Substitutions in a minibinder against an Agaricomycetes thioredoxin domain-containing protein

The starting design is an 83-residue minibinder that sits with one strand paired to a strand of its target, a thioredoxin domain-containing protein from Agaricomycetes, and one helix lying alongside. All structures and binding effects here are computed, not measured.

Target sequence: MLGPVCVGSDLPIKVPVKEEAPDQEFKFETLTGKNVIIGVPGAFTGTCTRQIPGYVELYEKFKEKGVKDIYVVAVNDVFVMKAWKDSFGPNAAPLRFIADDKGAFTGALGLLFDASARLGSPRSKRHVLITQDTTVEQVIVEQVASELTVTAADKVLAFV

Starting design: QELTLEAIREAFEEAAKFFENGSAEIHELEDGTYELYLYARDEDDDDDDYDYPIIQGRNTPEFLKALYELAKGLYEEYKRRKQ

Predicted complex (target, then binder):
């Protein structure tokens, strides 16, 4: 299926991504429970000061609503993603920052867009997936990748 | 019973009217999935994707309530931006 992800899709569970270090491969194949997967165009972008801090601040509220884990995924290398996570301070420790360094995970979701002019390569549209296990239950996508509206933490909290 | 798709669409339409050609559509698919399309911009951007719904979810009372709350929040946000 080549179309964008929809409700009922399975995550691309066999596509490897990286977390924390280049030799730490991760796959979503063992995901269980209710999860929030946030895709962003790039670490350290201006919009990040508006989006990710809200998820840090509201983390306990997400947990109270049954969210098991919150993932932040970008088409960046793992060194950039690690540095970006650290930039939010120790309260961001529970969030899982994932490097989709080849863009293959985001590409399999059908959520890449051509960000060459601003960011030098294809990047992820700004989106949020809410899953049960590996099944996508809700899809939230910003119409303009540089905007922060429907994917803001306080907005997404209503949907979990 | 309490919220209808039309009431929700109208709430999104009201938020979209802060934009010159703003509009909203909600579709219910045969499998019970709701799709929301929202057209809320004054100018085209090269990375716009109007062919994709901004929100998809299953038709549950909780999802419908969340959609309605989102529409109300977007209305206030767009109102603030246009002041």
């Amino acid at each position: 299926m080549l179309g964008p992800v929809c409700v009922g899709s399975d995550l691309p569970i066999k596509v490897p991504v990286k977390e924390e270090a280049p030799d730490q491969e991760f796959k979503f194949e063992t995901l269980t429970g209710k999860n929030v997967i946030i895709g962003v165009p790039g670490a350290f972008t201006g919009t990040c000061t508006r989006q990710i801090p809200g998820y840090v601040e509201l983390y306990e509220k997400f947990k109270e609503k049954g969210v098991k884990d919150i993932y932040v995924v970008a088409v960046n290398d793992v060194f950039v993603m690690k540095a970006w996570k650290d930039s939010f301070g120790p309260n961001a420790a529970p969030l899982r920052f994932i490097a989709d360094d080849k863009g293959a995970f985001t590409g399999a979701l059908g959520l890449l867009f051509d960000a060459s002019a601003r960011l030098g390569s294809p990047r992820s549209k700004r989106h949020v997936l809410i899953t049960q296990d590996t099944t996508v239950e809700q899809v939230i996508v910003e119409q303009v990748a540089s905007e922060l509206t429907v994917t803001a933490a306080d907005k997404v909290l209503a949907f979990v | 019973q309490e919220l209808t798709l039309e009431a929700i669409r109208e709430a999104f339409e009201e938020a979209a009217k802060f934009f010159e050609n703003g509009s909203a559509e909600i579709h219910e698919l045969e499998d019970g999935t709701y799709e929301l399309y929202l057209y809320a911009r004054d100018e085209d951007d090269d990375d716009d994707d109007y062919d994709y719904p901004i929100i998809q979810g299953r038709n549950t009372p909780e999802f419908l309530k969340a959609l309605y709350e989102l529409a109300k929040g977007l209305y206030e946000e767009y109102k603030r931006r246009k002041q």

In the binder's third strand, I54 and Q56 form backbone hydrogen bonds with target V141 and V139, and R58 makes a salt bridge with target E137. The second helix places F63, A66, L67 and L70 against target F159, while its R81 pairs with target E147. The loop before the third strand reaches target Q143 and V144. Each variant is built on the working design, the best so far, and compared with it.

1. R to K at position 41, L to G at 70 and L to I at 74 are strongly disfavored by the calculation. No reliable pose emerges. In the working design, helix residue L70 rests on target V150, K155 and F159. Glycine would remove that side chain and could loosen the helix, though the other substitutions may contribute.

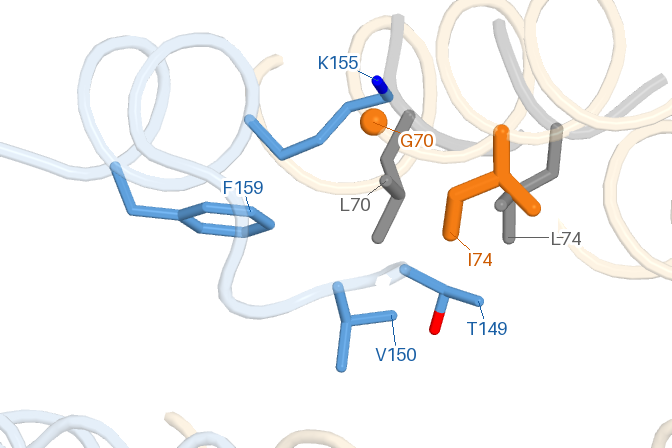
L to G at 70 and L to I at 74 near target T149, V150, K155 and F159, with old side chains gray, new ones orange and target residues blue. Dashes in these pictures mark polar contacts in a single prediction; only those that persist from model to model count as bonds in the text.

2. The calculation strongly disfavors D to V at position 49, I to F at 54, L to A at 70 and L to W at 74. The larger F54 and W74 both reach target V150, but A70 keeps only target F159 of leucine's partners. Added bulk nearby apparently does not make up for the smaller residue, or brings costs of its own.

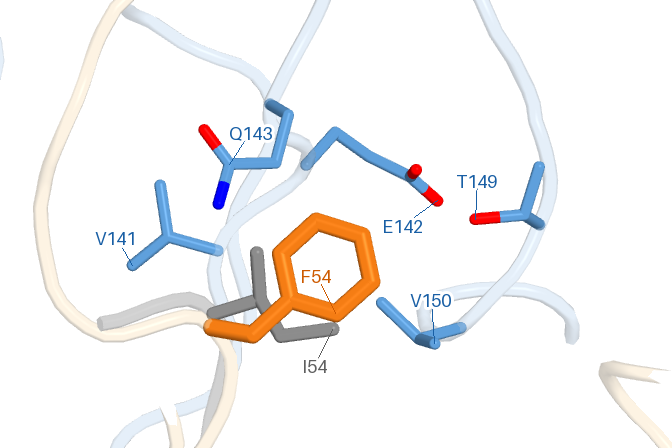
I to F at 54, with target V141, E142, Q143, T149 and V150.

3. L to F at position 67, paired with R to K at 81, is strongly disfavored. The complex cannot be placed with confidence. A rigid ring may fit poorly where L67 meets target F159, and the shorter lysine may miss target E147.

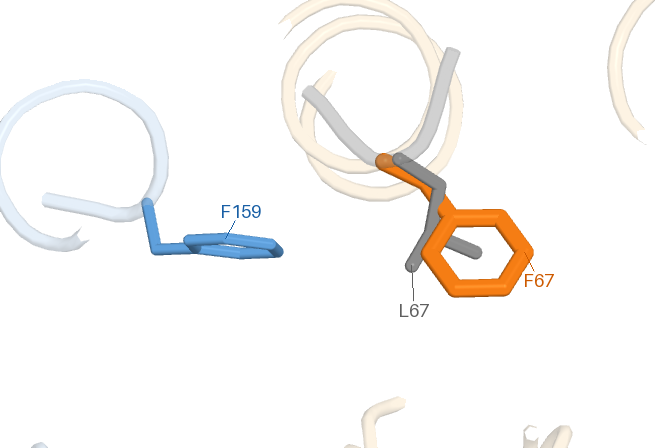
L to F at 67, beside target F159.

4. F to L at position 63, L to M at 67, L to Q at 70 and R to Y at 81 together are heavily disfavored, with no dependable pose. The first three reshape the helix face covering target F159, and glutamine brings a polar group to a largely nonpolar patch. Tyrosine also lacks the charge to pair with target E147.

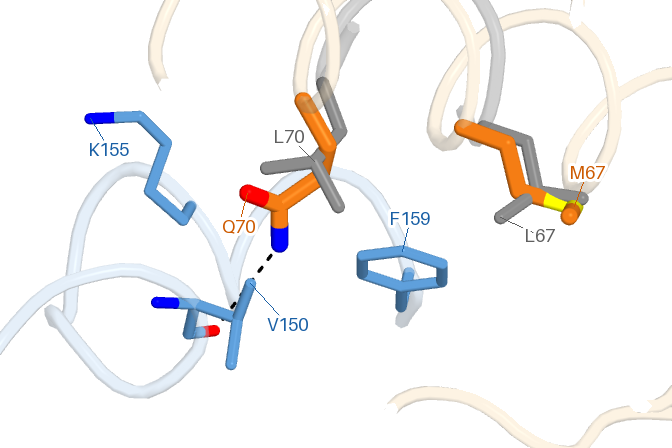
L to Q at 70 and L to M at 67, with target V150, K155 and F159.

5. R to A at position 41 with I to V at 54 is favored by the calculation and becomes the working design. In the loop, A41 only grazes target V144, where arginine lay against it. V54 keeps the backbone bond to target V141, and its side chain meets target V150 instead of Q143. Binder R81 gains a hydrogen bond to the backbone of target L148. Valine suits strands and may seat this one better, but neither substitution is isolated.

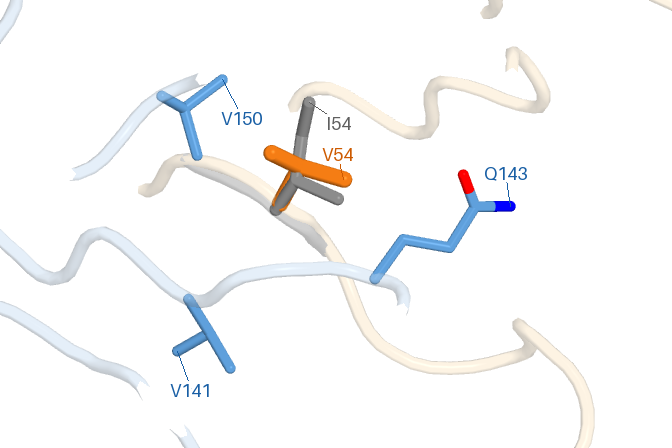
I to V at 54, with target V141, Q143 and V150.

6. The combination of Y to L at position 39, A to Y at 40, A to N at 41 and I to F at 55 is strongly disfavored. F55 keeps isoleucine's partners, target I140 and F159. However, Y40 loses the backbone hydrogen bond that alanine makes to target Q143, and binder R81 releases target L148. The altered loop may sit less well against the target.

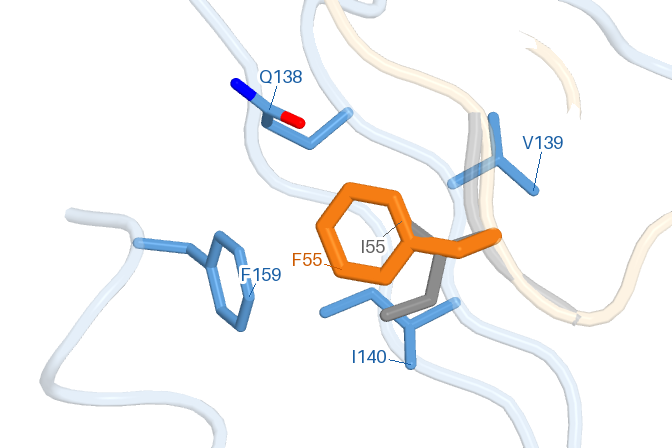
I to F at 55, with target Q138, V139, I140 and F159.

7. With A to G at position 40, Y to F at 52, L to F at 74 and Y to I at 78, the variant is strongly disfavored. G40 leaves target Q143. F52 adds contact with target L111 but, lacking a hydroxyl, drops the bond to the backbone of target V5. F74 settles on target V150, while binder R81 loses target E147 and L148. The cost may be spread across the loop and helix.

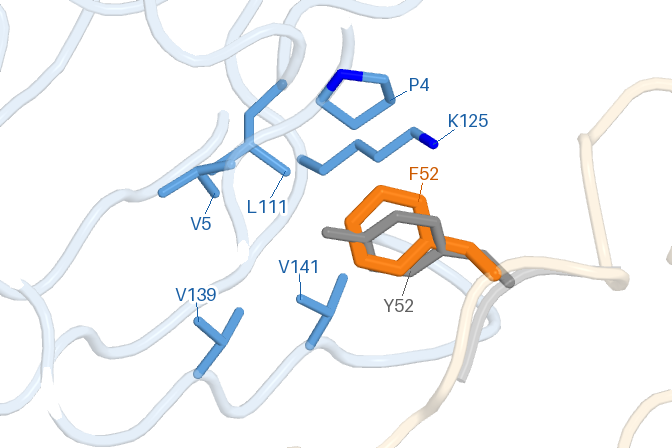
Y to F at 52, with target P4, V5, L111, K125, V139 and V141.

8. D to E at position 46, F to L at 63 and R to K at 81 are sharply disfavored by the calculation. Position 46 makes no lasting contact either way. L63 holds target F159 but loses Q138, and K81 reaches neither target E147 nor L148. Keeping the positive charge does not keep the salt bridge, perhaps because arginine's length and broad tip are needed.

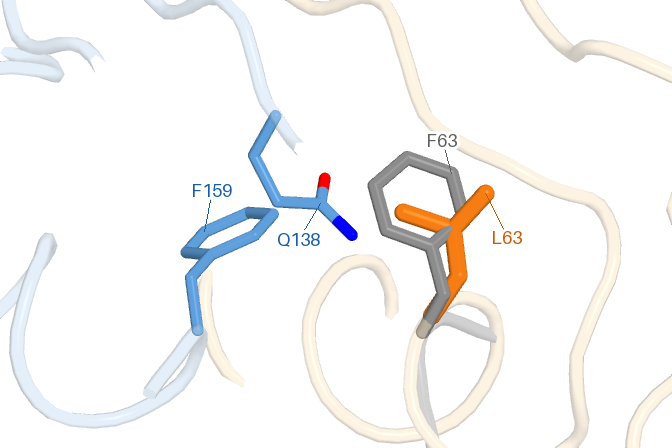
F to L at 63, with target Q138 and F159.

9. The calculation strongly disfavors D to E at position 45, Y to F at 50, I to F at 55 and L to F at 70. E45 only brushes the target, and F50 stays on target Q143. F55 extends to target V150 while F70 loses target F159, and binder R81 loses its bond to target L148. The new rings may crowd a space that aliphatic side chains fill more neatly.

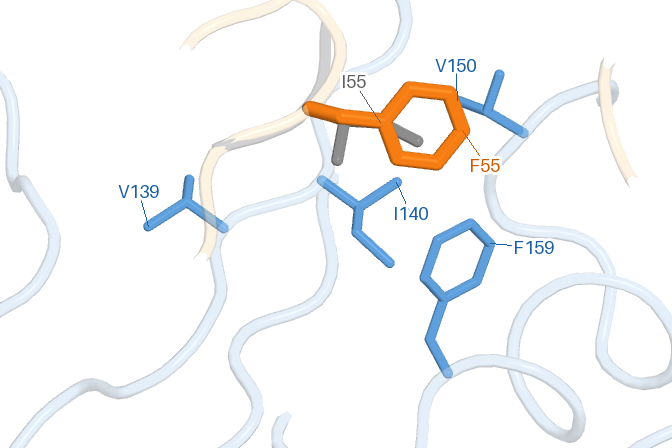
I to F at 55, with target V139, I140, V150 and F159.

10. L to Q at position 38, Y to N at 50, I to N at 55 and Q to G at 56 form a strongly disfavored set that yields no trustworthy pose. Asparagine at 55 would face the nonpolar target I140 and F159. Glycine at 56 would give up packing on target C6 and V139, and its flexibility could weaken the strand pairing.

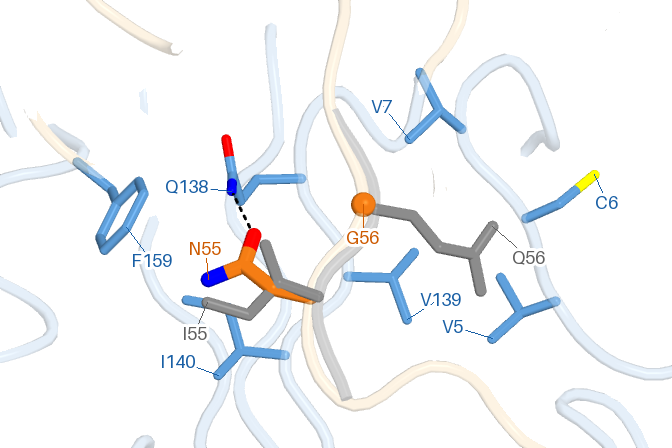
Q to G at 56 and I to N at 55, with target V5, C6, V7, Q138, V139, I140 and F159.

11. Y to E at position 52 with V to I at 54 is disfavored. E52 forms a salt bridge with target K125 but abandons tyrosine's contacts with target P4, V5 and V141. I54 shifts from target V150 back to Q143. The new charge pair does not offset the costs, which could come from either position.

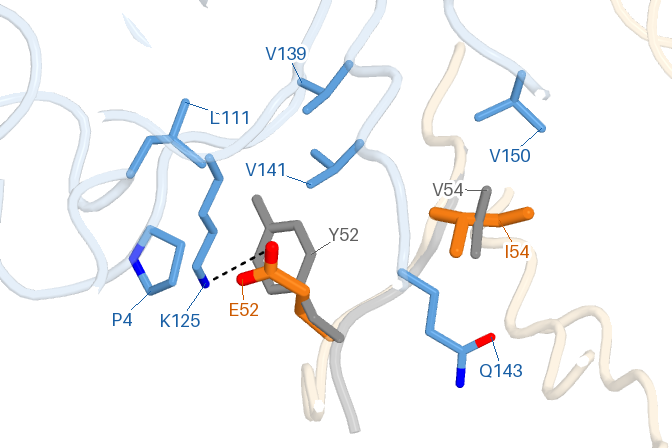
V to I at 54 and Y to E at 52, with target P4, L111, K125, V139, V141, Q143 and V150.

12. The calculation favors E to P at position 2, I to V at 55 and E to Q at 77, and all are carried into the working design. P2 makes no lasting contact, and V55 retains target I140 and F159. Where glutamate had no steady partner, Q77 lies on target T149 and hydrogen-bonds to target K155 and the L148 backbone, which binder R81 releases. Binder L74 also settles on target V150. Unlike a carboxylate, an amide can both donate and accept hydrogen bonds, making Q77 a plausible but unproven source of the gain.

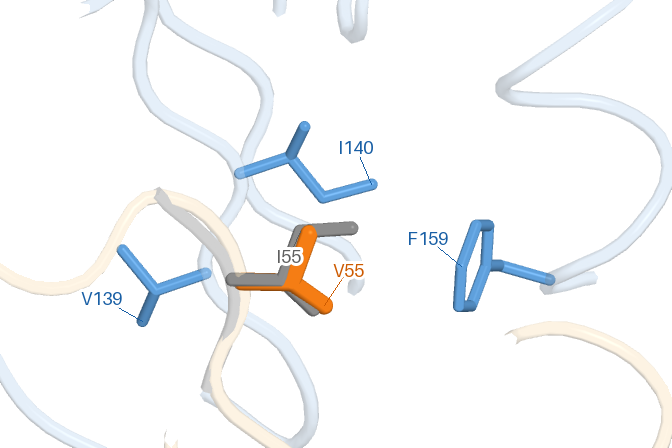
I to V at 55, with target V139, I140 and F159.

13. R to L at position 9 and F to M at 63 are strongly disfavored. Position 9, in the first helix, stays off the target. M63 keeps target F159 but loses Q138, and the binder shifts, giving up contacts with target V7, I140 and Q143 while forming others. The ring may help fix the binder's orientation, although L9 could act through the fold.

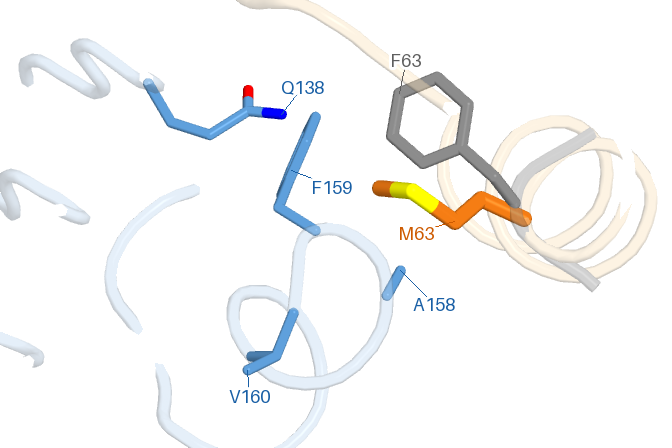
F to M at 63, with the old binder laid onto the new pose and target Q138, A158, F159 and V160 drawn.

14. Combining R to A at position 58, L to A at 70, Q to L at 77 and R to M at 81 is heavily disfavored, and the pose becomes uncertain. These side chains cannot form the salt bridges to target E137 and E147 or the hydrogen bonds to target L148 and K155. Alanine also offers less cover for target V150 and F159. Any of these losses could matter.

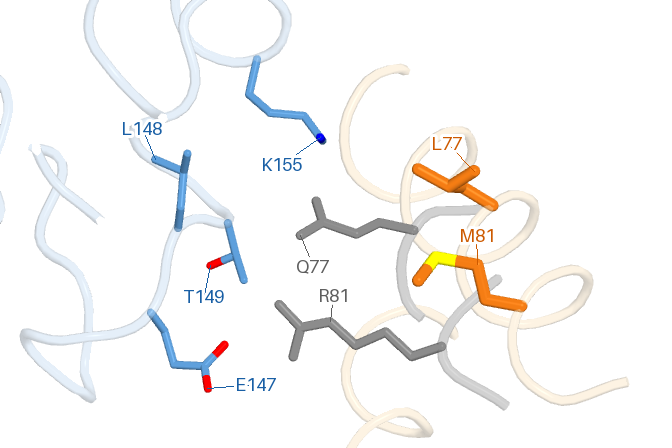
Q to L at 77 and R to M at 81, with the variant laid onto the earlier design's pose beside target E147, L148, T149 and K155.

15. G to V at position 57, G to A at 73 and R to E at 81 are strongly disfavored by the calculation. V57 now presses on target Q138 and A73 on target K155, but binder F63 loses both target Q138 and F159, as though displaced by the valine. E81 carries the same charge as target E147, and the salt bridge disappears.

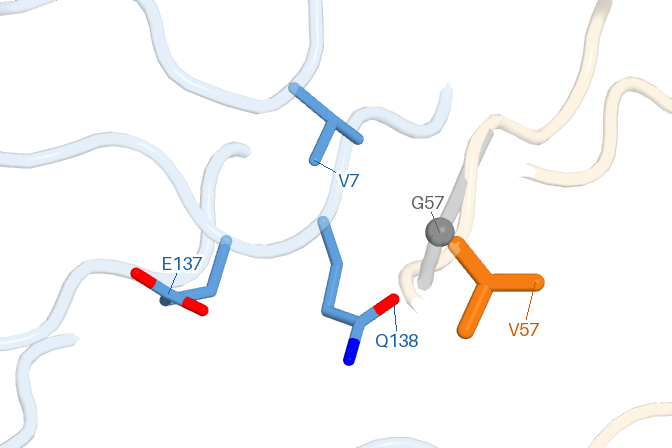
G to V at 57, with target V7, E137 and Q138.

16. The calculation disfavors D to R at position 47, G to D at 73 and L to Y at 74. R47 leaves target F113. D73 meets target K155, and Y74 hydrogen-bonds to target T149 but loses V150. Meanwhile binder L70 loses target K155, and Q77 loses target L148 and T149. The new helix contacts seem to come at their neighbors' expense.

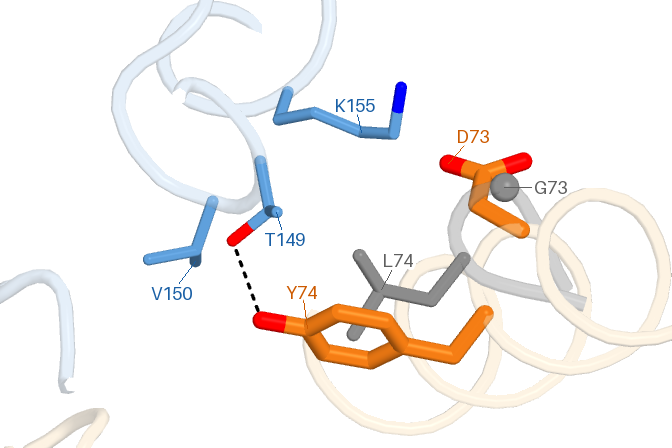
L to Y at 74 and G to D at 73, with target T149, V150 and K155.

17. Y to L at position 39, D to T at 48 and L to A at 74 make a strongly disfavored variant. L39 loses a faint contact with target Q143, which T48 picks up as binder Y50 lets go. A74 no longer reaches target T149 or V150. Binder L70 also loses target F159 and Q77 its bond to target L148, suggesting that L74 helps seat the helix.

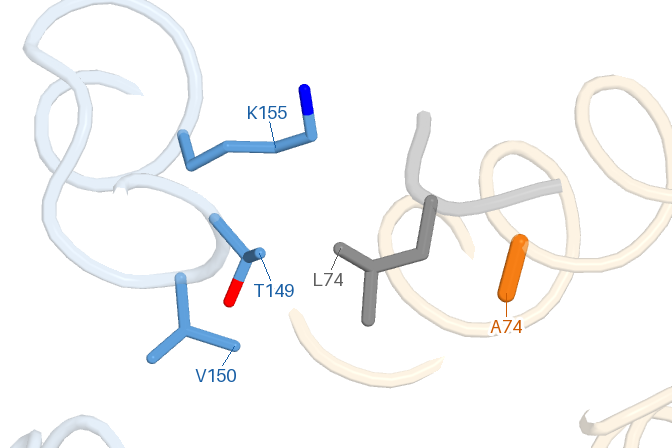
L to A at 74, with target T149, V150 and K155.

18. L to P at position 5, D to N at 31, D to A at 48 and Y to Q at 52 are favored by the calculation and enter the working design. Positions 5 and 31 make no lasting target contact, and 48 still only skims target Q143 and V144. Q52 keeps target V141 but gives up target P4 and V5. These contacts do not explain the gain.

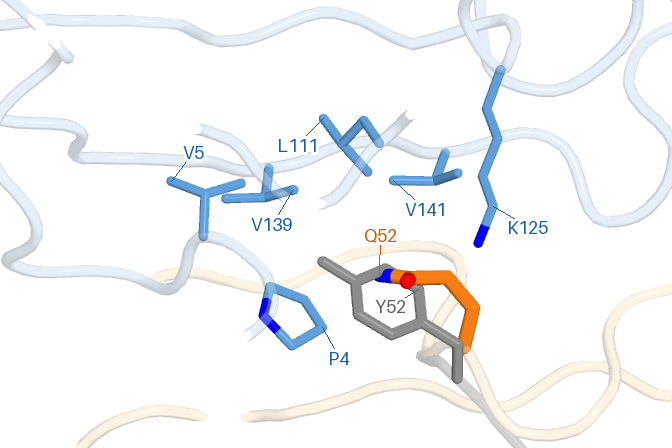
Y to Q at 52, with target P4, V5, L111, K125, V139 and V141.

The best design combines variants 5, 12 and 18. It is strongly favored over the start, and its predicted interface is confident.

Final design: QPLTPEAIREAFEEAAKFFENGSAEIHELENGTYELYLYAADEDDDDADYDQPVVQGRNTPEFLKALYELAKGLYEQYKRRKQ

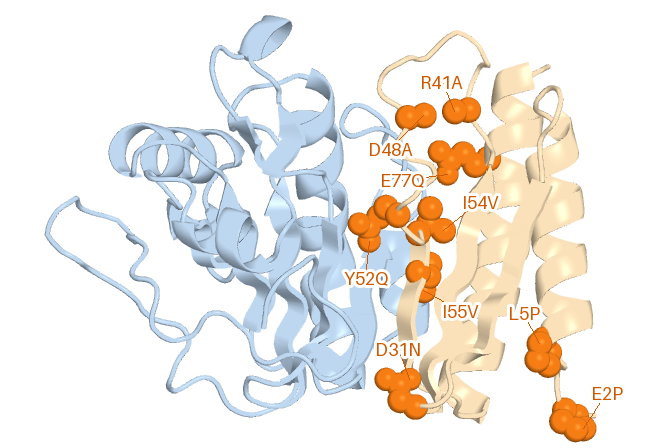
The whole final complex, with the target pale blue, the binder pale orange and side chains that differ from the start as orange spheres.

The predictions favor a binder that pairs a strand with target V139 and V141 and covers target F159 with a helix. Because every variant combines substitutions, individual preferences remain inferences. Along the strand, the favored pattern is compact valines at binder positions 54 and 55, glutamine at 56, glycine at 57 and arginine at 58 facing target E137. Backbone bonds from binder L38, A40 and D49 hold target Q143, and D49 also pairs with target K125. Position 52 can do without an aromatic ring, with glutamine retaining contact with target V141.

On the helix, the predictions favor phenylalanine at 63 against target Q138 and F159, and leucines at 67, 70 and 74 across target F159, V150 and T149. They also favor glutamine at 77 for target L148 and K155, and arginine at 81 for target E147. Changes to avoid are shrinking those leucines or making them polar, adding rings at 54, 55, 67, 70 or 74, filling the space at the glycines 57 and 73, and replacing F63 or R81, even with similar residues. Each appears only in disfavored variants, often despite new contacts.